Student: The target is a DUF306 domain-containing protein from an unclassified Acidobacteriota bacterium, possibly just one domain of it. What is the site like?

Tutor: It spans several strands, adjoining loops and a bit of helix, mixing charged side chains with small residues. The structures and binding outcomes we discuss all come from computation, not measurement.

Student: Here is the target: MNRLTRAAVLAAGLLLAAACDESLTRPSDIEGRTWRLVSLTRTGTASINVADPSRYTLRFADGGHVNVRSDCNTCGGAYSLTGTSFSIGALACTRAFCGDASLDADYTRALQTARSLARAGTELTIQCDGVVLRFQM

And the starting nanobody: QVQLQESGGGLVQAGGSLRLSCAASGSISRFAVMGWYRQAPGKLRELVAAIFSDGSTFYADSVKGRFTISRDNAKNTVYLQMNSLKAEDTAVYYCNALEPGPGPDIDYWGQGTQVTVSS

In silico complex, binder last:
């Protein structure tokens, strides 16, 4: 194993793929913590800064389960994480209407298209189809 | 087809407690999530609490610390223990269950039970 780049080869989870440490993200690195959405960015548009990150959360539980708060709704589902490859199975969500200004639909739709995940310190980044989600611990 | 029947509503003074029950006509282990919703006159139906098949729970901010959702798989029943009730909790409370399917998920709703909190 090449010491200089092994942390860089399989991971980083950062699509930015800097020359920095390419850490493989393990489930234990993200489990048991509540991640709070701070921004949602669609390709080609300015980032949406989330006014209240505590209303858009992601928590990874034992056994490959994920708990989601999405404004006035909550969801559950299964996830898989291998290296930086990340996916969420079907999300089962409650059926409240959170108002026209809510990011509820945007957030849950993005999560269901997740393709990769990377943690850098207290920040978690998830790449989705045409959307990047950034979280803080 | 699963049917849901709520019970336990009624008139209670502020500061009091009620326990709502939602009995299902079949096994509740098949549901991905069951939840309690409420609707006050002139307001939209809002989520109060939910419980998922893995046992995890959710509470609306307005009820957190006062309400507890639980389930009894042997009795096919979900409960909502409501403590420290306030006038603002006055509403019709509905039980909901979500069944995953090969097509769209199927929602089941109860008929509702009235909770009235007097000051």
């Amino acid at each position: 194993m090449n010491r200089l780049t092994r942390a860089a080869v399989l991971a980083a989870g950062l699509l930015l793929a800097a020359a920095c440490d390419e850490s493989l993200t393990r489930p234990s690195d993200i489990e048991g913590r509540t991640w709070r959405l701070v921004s949602l960015t669609r390709t080609g548009t300015a980032s949406i800064n989330v006014a209240d990150p505590s209303r858009y959360t992601l928590r990874f539980a034992d056994g490959g389960h994920v708990n989601v708060r999405s404004d006035c709704n909550t969801c559950g589902g299964a996830y898989s994480l291998t290296g930086t490859s990340f996916s969420i199975g079907a999300l089962a969500c409650t059926r409240a209407f959170c108002g026209d200004a809510s990011l509820d639909a945007d957030y849950t739709r993005a999560l269901q298209t997740a393709r990769s995940l990377a943690r850098a310190g207290t920040e978690l980044t998830i790449q989705c189809d045409g959307v990047v989600l950034r979280f803080q611990m | 087809q699963v049917q849901l029947q709520e019970s336990g509503g009624g008139l209670v003074q502020a500061g009091g407690s009620l326990r709502l029950s939602c009995a299902a006509s079949g096994s509740i282990s098949r549901f991905a999530v069951m939840g309690w919703y409420r609707q006050a006159p002139g307001k939209l139906r809002e989520l109060v609490a939910a419980i998922f098949s893995d046992g995890s729970t959710f509470y609306a901010d307005s009820v957190k610390g006062r309400f507890t959702i639980s389930r009894d798989n042997a009795k096919n029943t979900v409960y909502l223990q409501m403590n420290s009730l306030k006038a603002e909790d006055t509403a019709v409370y509905y039980c909901n269950a979500l069944e995953p399917g090969p097509g769209p998920d199927i929602d089941y709703w109860g008929q509702g039970t009235q909770v009235t909190v007097s000051s």

Numbering is sequential along each chain, not by an antibody scheme. Each variant is compared with the parent, the best design so far. What does L98T/D107E, in the binder's CDR3, do?

Tutor: Computed binding goes down. Leu98 becomes smaller and more polar, while Asp107 lengthens but keeps its charge. Neither the starting design nor this variant docks in a reliable position, so contacts cannot explain the drop.

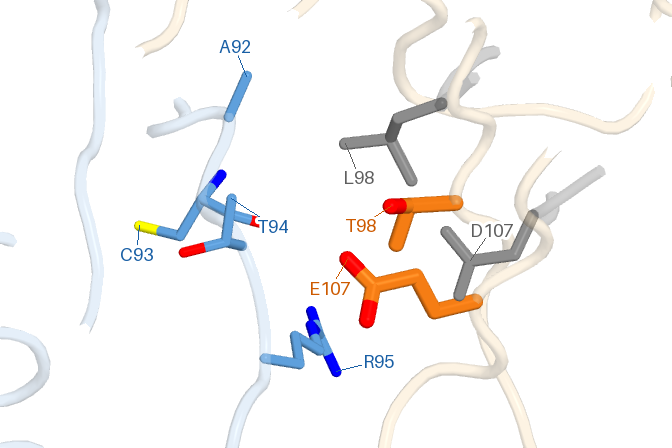
L98T/D107E near target Ala92, Cys93, Thr94 and Arg95, with old side chains gray, new ones orange and target residues blue. Dashes in these pictures mark polar contacts in a single prediction; the text counts only contacts that most of the models share.

Student: What about F52Y in CDR2, together with L98R?

Tutor: This variant is expected to be a weaker binder. It adds a hydroxyl to one hydrophobic side chain and replaces another with a positive one, and its placement remains uncertain.

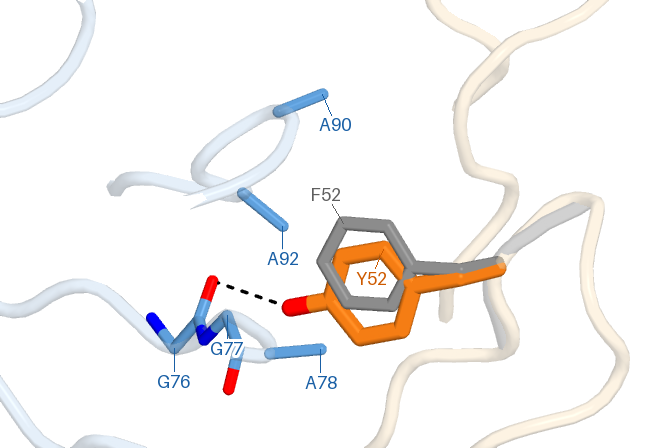
F52Y with target Gly76, Gly77, Ala90 and Ala92.

Student: And L98I/D107Q?

Tutor: The calculation disfavors it. Ile98 stays hydrophobic but branches nearer the backbone, and Gln107 removes a negative charge. With no trustworthy pose, I cannot say which matters.

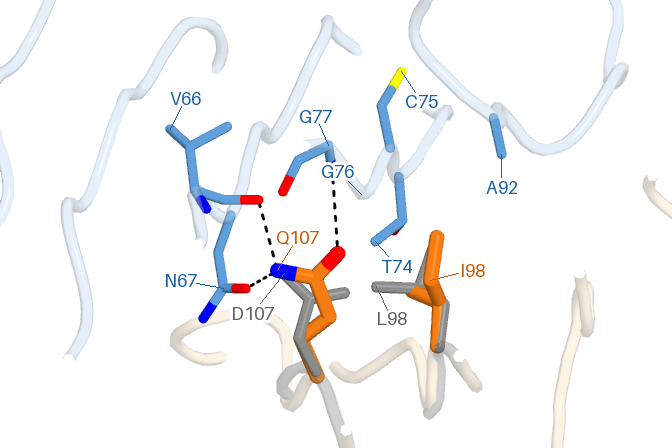
L98I/D107Q with target Asn67, Thr74, Cys75, Gly76 and Ala92.

Student: How does S56T in CDR2 fare with D107I?

Tutor: The pair is computed to be unfavorable. Thr56 adds a methyl group, and Ile107 trades a carboxylate for hydrocarbon. The binder still has no settled position.

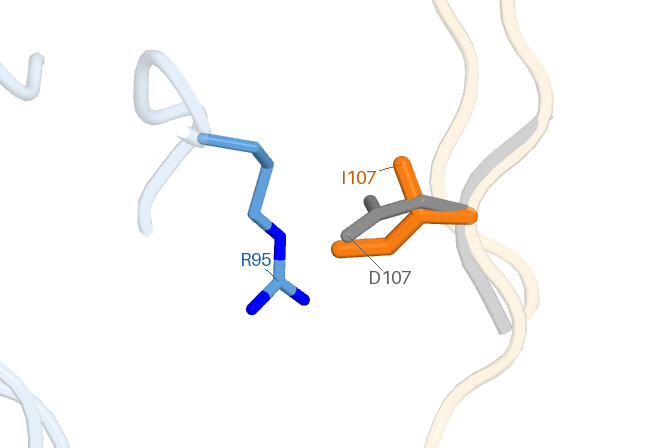
D107I with target Arg95.

Student: What happens with A50G/D54G, both in CDR2?

Tutor: Computed binding falls. Glycine removes both side chains and may loosen the backbone, though no dependable interface is available to support that explanation.

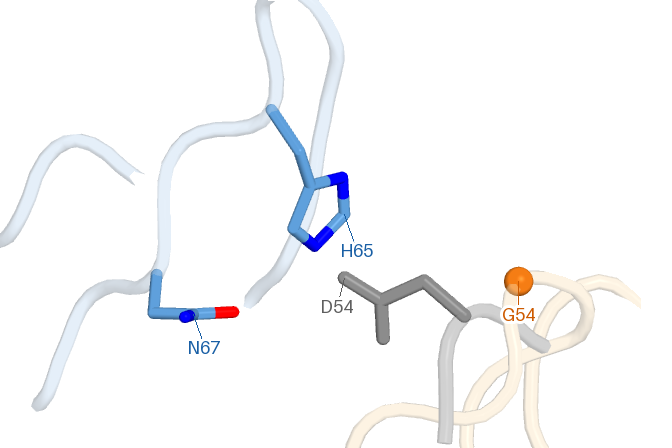
D54G with target His65 and Asn67.

Student: And A50I/F52Y in the same region?

Tutor: It is expected to bind more weakly. Both side chains grow, but the docking stays too uncertain to tell whether crowding is responsible.

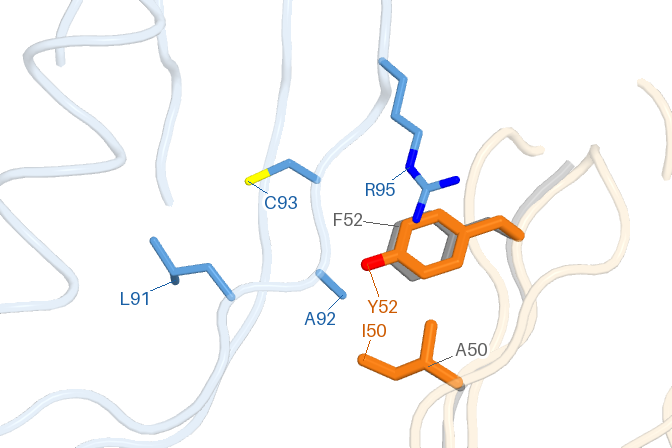
A50I/F52Y with target Leu91, Ala92, Cys93 and Arg95.

Student: What does F58T do by itself, at the end of CDR2?

Tutor: Computed binding is about unchanged. A small polar side chain replaces the ring, but neither design is placed reliably, so this says little about what a docked binder needs there.

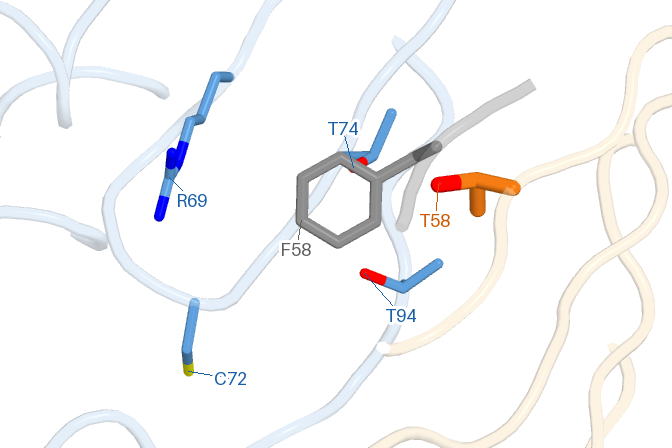
F58T with target Arg69, Cys72, Thr74 and Thr94.

Student: How about A50S/L98F?

Tutor: That combination is disfavored by the calculation. A hydroxyl at 50 and an aromatic ring at 98 leave the pose unresolved, and the starting design remains the parent.

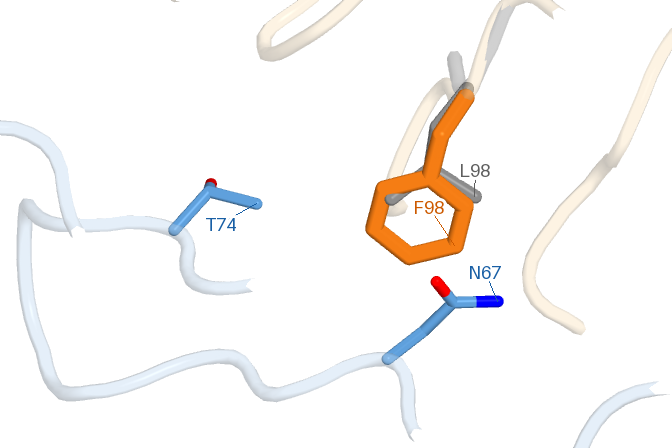
L98F with target Asn67 and Thr74.

Student: What does S56D do in CDR2?

Tutor: It is expected to make a stronger binder, and it becomes the parent. The nanobody now takes a well-defined position, with Asp56 forming a salt bridge to target Arg59. Since this is the only mutation, it earns the credit. A carboxylate can pair with arginine's positive charge as serine cannot, which plausibly helps fix the orientation.

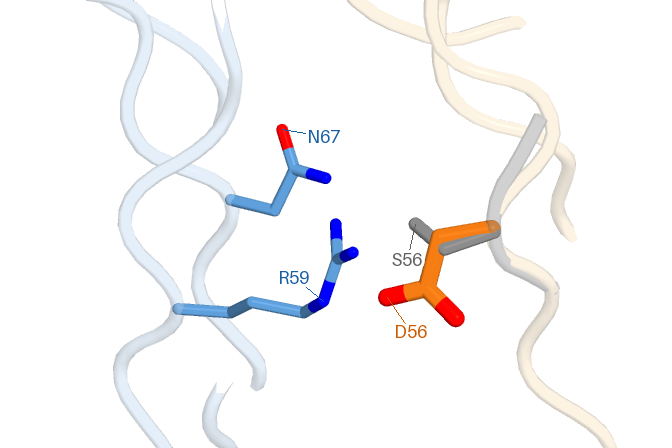
S56D with target Arg59 and Asn67.

Student: From that parent, what about F58N with G101E in CDR3?

Tutor: Computed binding drops. In the parent, Phe58 rests against target Arg69 and Thr74, while Gly101 grazes target Ala90. The variant loses its defined pose. Removing the ring's packing could be responsible, as could putting a charged side chain in place of a flexible glycine.

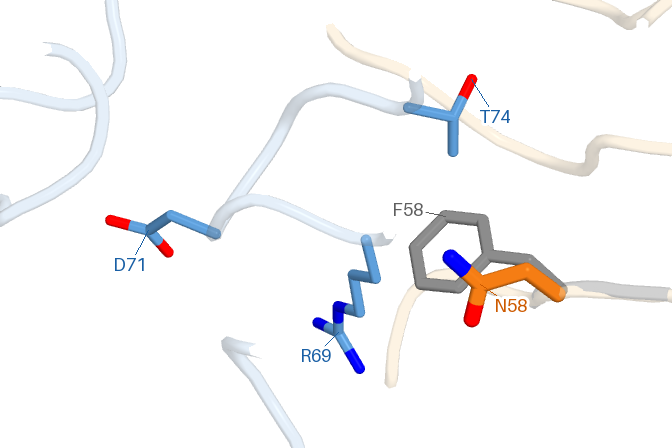
F58N with target Arg69, Asp71 and Thr74.

Student: And A50G with P102A in CDR3?

Tutor: This is computed to be strongly unfavorable, and the docking becomes unreliable. Yet Ala50 only brushes target Thr74, and Pro102 has no consistent target contact, so lost contacts hardly explain it. Both mutations allow more backbone freedom, which may unsettle the loops.

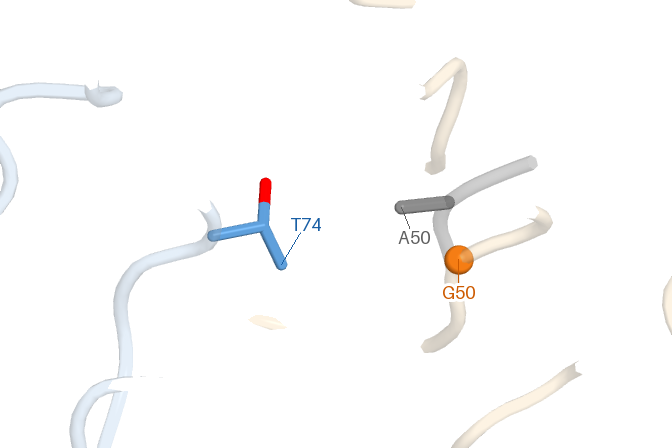
A50G with target Thr74.

Student: What comes of L98I/D105W, both in CDR3?

Tutor: The calculation disfavors it. The parent's Leu98 lies against target Ala92, Cys93 and Thr94. Its Asp105 touches Ala92, hydrogen bonds to the Cys93 backbone, and holds Arg95 through a salt bridge and a hydrogen bond from its own backbone. In the variant, Trp105 covers target Ala90, Leu91 and Ala92 instead, and Ile98 meets Arg95.

The binder shifts. Its Tyr37 and Asp107 gain contacts with Arg95, but Ala32 leaves target Gly76, Phe52 leaves Asn67, and Asp54 loses its salt bridge to Arg59. The new packing apparently does not repay those losses.

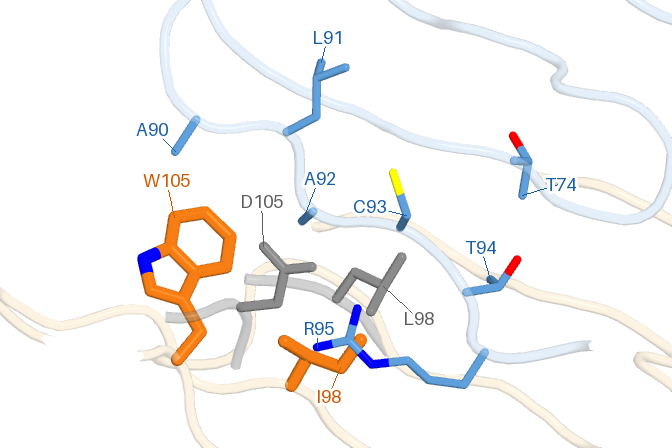
L98I/D105W with target Ala90, Leu91, Ala92, Cys93, Thr94 and Arg95.

Student: What about F58E/L98W?

Tutor: Computed binding goes down sharply. Phe58's packing on target Arg69 and Thr74 and Leu98's on the Ala92 to Thr94 stretch give way to an uncertain pose. Tryptophan may be too bulky for that stretch, but the effect of Glu58 cannot be separated from it.

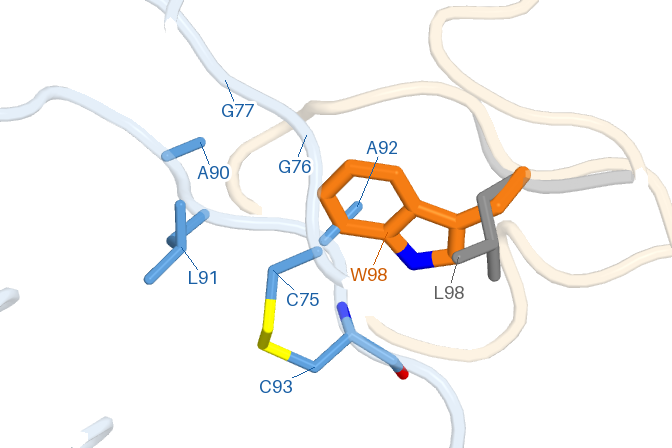
L98W with target Cys75, Gly76, Ala90, Ala92 and Cys93.

Student: And D56N/D107N?

Tutor: The variant is expected to be a weaker binder. Asp56 pairs with target Arg59 and Asp107 with target Arg95, and both salt bridges disappear. Asn56 only skims target Asn67, and Asn107 scarcely reaches Arg95. The binder slides, with Tyr37 gaining a hydrogen bond to the target's Cys72 backbone while Ala32, Asp54 and Leu98 lose packing. Asparagine is nearly aspartate's size, so this suggests that charge matters at one or both positions.

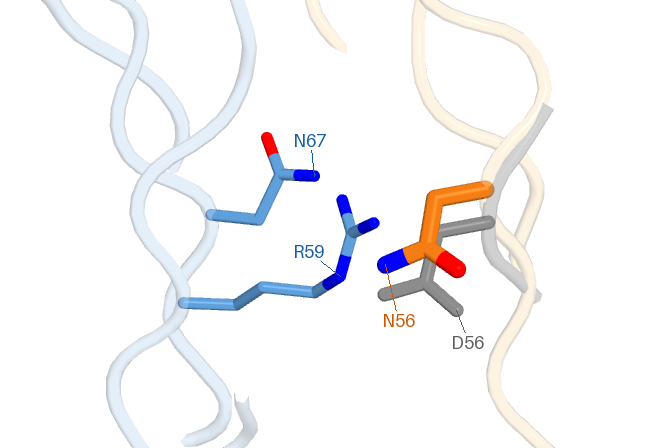
D56N with target Arg59 and Asn67.

Student: How does E99I/D107W, in CDR3, compare?

Tutor: It is computed to be unfavorable. Glu99 has only a glancing contact with target Ala92, and Ile99 keeps no regular contact. Position 107 gives up its salt bridge to Arg95, and in a different pose Trp107 hydrogen bonds to target Asn67 and lies against Asn67, Cys75 and Gly76. The lost charge pair may have helped orient CDR3.

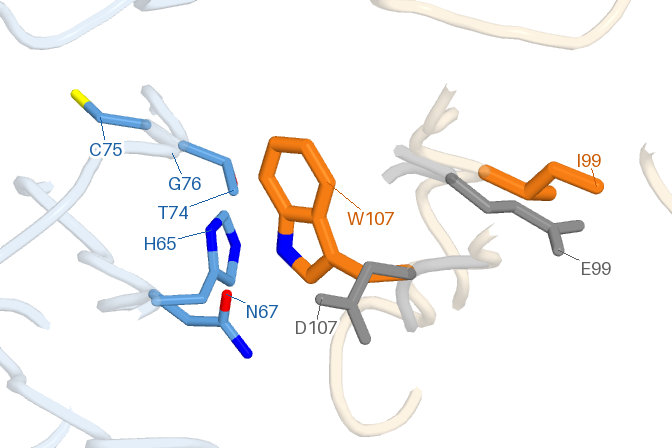
E99I/D107W with target His65, Asn67, Thr74, Cys75 and Gly76.

Student: What does F52D/L98I do?

Tutor: Computed binding goes up, making this the parent. Asp52 sits against target Asn67 and Thr74 just as Phe52 did, while Ile98 keeps only Ala92 of leucine's partners. Binder Val33 gains packing on target Thr74 and Cys75, and Tyr37 hydrogen bonds to the Arg95 backbone. In exchange, Asp54 leaves target Ala61, Phe58 leaves Thr74, and Asp105 loses its hydrogen bond to Cys93.

A smaller, polar residue at 52 may suit its polar neighbors and let Val33 approach. Still, neither mutation appears alone, and L98I also occurs in disfavored pairs, so the credit stays shared.

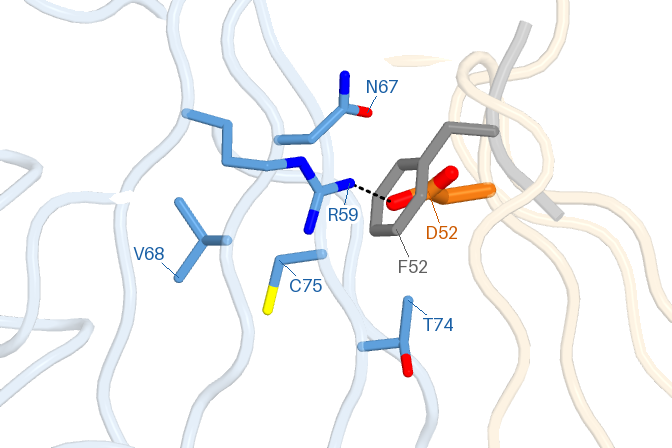
F52D with target Arg59, Asn67, Thr74 and Cys75.

Student: What about S53R/F58D, both in CDR2?

Tutor: The calculation favors it by a wide margin, and both mutations carry forward. Ser53's hydrogen bond to target Asn67 is replaced by Arg53 packing against His65. Phe58 lies against target Arg69 and Cys72, whereas Asp58 keeps the Arg69 contact and forms salt bridges with both Arg55 and Arg69. Binder Pro100 also settles onto target Ala90. An acid between two arginines makes chemical sense, but the long reach of Arg53 could matter as much or more.

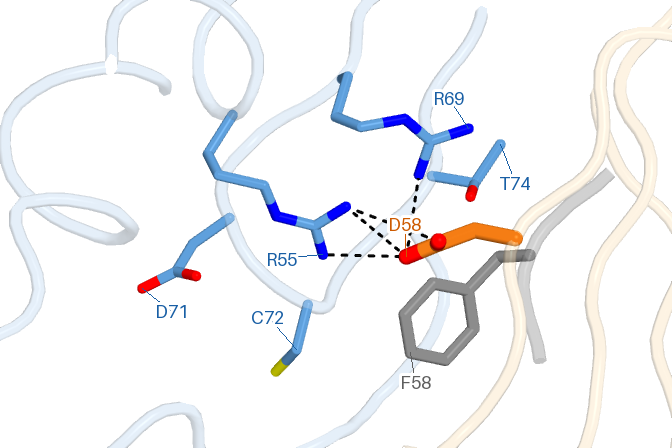
F58D with target Arg55, Arg69, Asp71, Cys72 and Thr74.

Student: And D58F/D105Q?

Tutor: This variant is expected to be a stronger binder and replaces the parent. The restored Phe58 gives up both salt bridges and rests on target Cys72. Asp105 touches only Ala92 in the parent, while Gln105 also lies along Arg95 and hydrogen bonds to the Cys93 backbone. Ile98 gains contact with Cys93 too. Glutamine's extra length and hydrogen-donating amide may suit this loop, though its effect is not isolated. The Asp58 salt bridges are evidently dispensable in this combination.

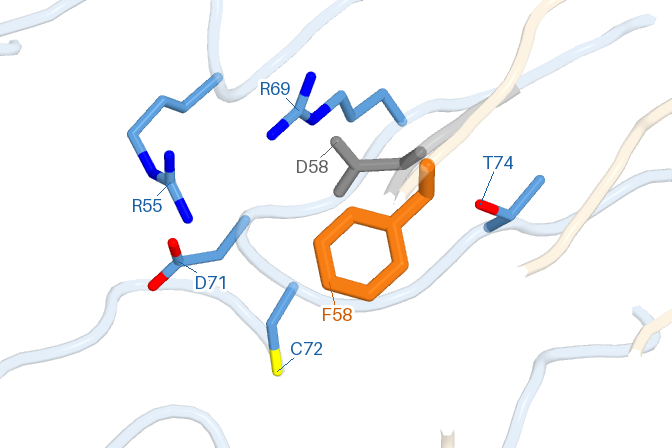
D58F with target Arg55, Arg69, Asp71, Cys72 and Thr74.

Student: Which design comes out best overall?

Tutor: That last one, which carries F52D/S53R/S56D/L98I/D105Q. It is expected to be a much stronger binder than the start, and its interface is predicted with confidence.

Its sequence is: QVQLQESGGGLVQAGGSLRLSCAASGSISRFAVMGWYRQAPGKLRELVAAIDRDGDTFYADSVKGRFTISRDNAKNTVYLQMNSLKAEDTAVYYCNAIEPGPGPQIDYWGQGTQVTVSS

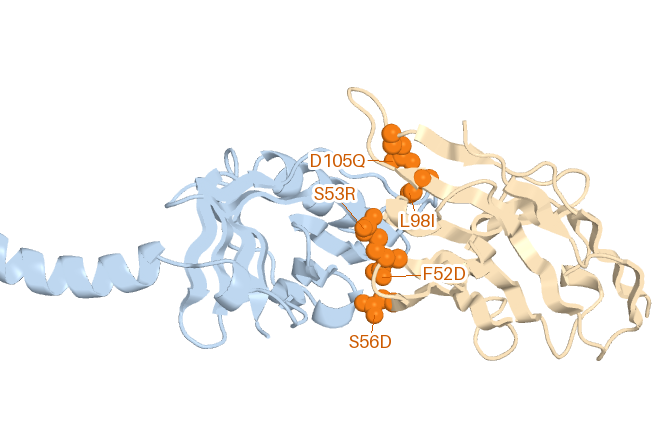
The whole final complex, with the target pale blue, the binder pale orange and side chains that differ from the start as orange spheres.

Student: So what does this target want from a binder?

Tutor: The predictions favor acidic side chains facing target Arg59 and Arg95. In the final model, binder Asp54 pairs with Arg59 and hydrogen bonds to Asn67, while Asp107 pairs with Arg95. Asp56 is the only substitution shown to help by itself, although it has no clear contact in the final pose.

Along the target's strands, they favor small residues, with binder Ala32 on Gly76, Val33 on Thr74 and Cys75, and Asp52 on Asn67, plus the long Arg53 against His65. Position 58 appears in favored variants as either aspartate facing the arginines or phenylalanine on Cys72.

On the target loop from Ala90 to Ala96, they favor moderate hydrophobic packing from binder Leu47, Ile98 and Pro100, with Tyr37 and Gln105 hydrogen bonding to the target's backbone. Binder Lys64 remains near the like-charged target Arg55, a possible repulsion left untested.

The predictions disfavor variants that neutralize Asp56 and Asp107, place tryptophan at 98, 105 or 107, or put glycine at 50. Each of those comes with a second mutation, so treat them as cautions about combinations rather than rules for single positions.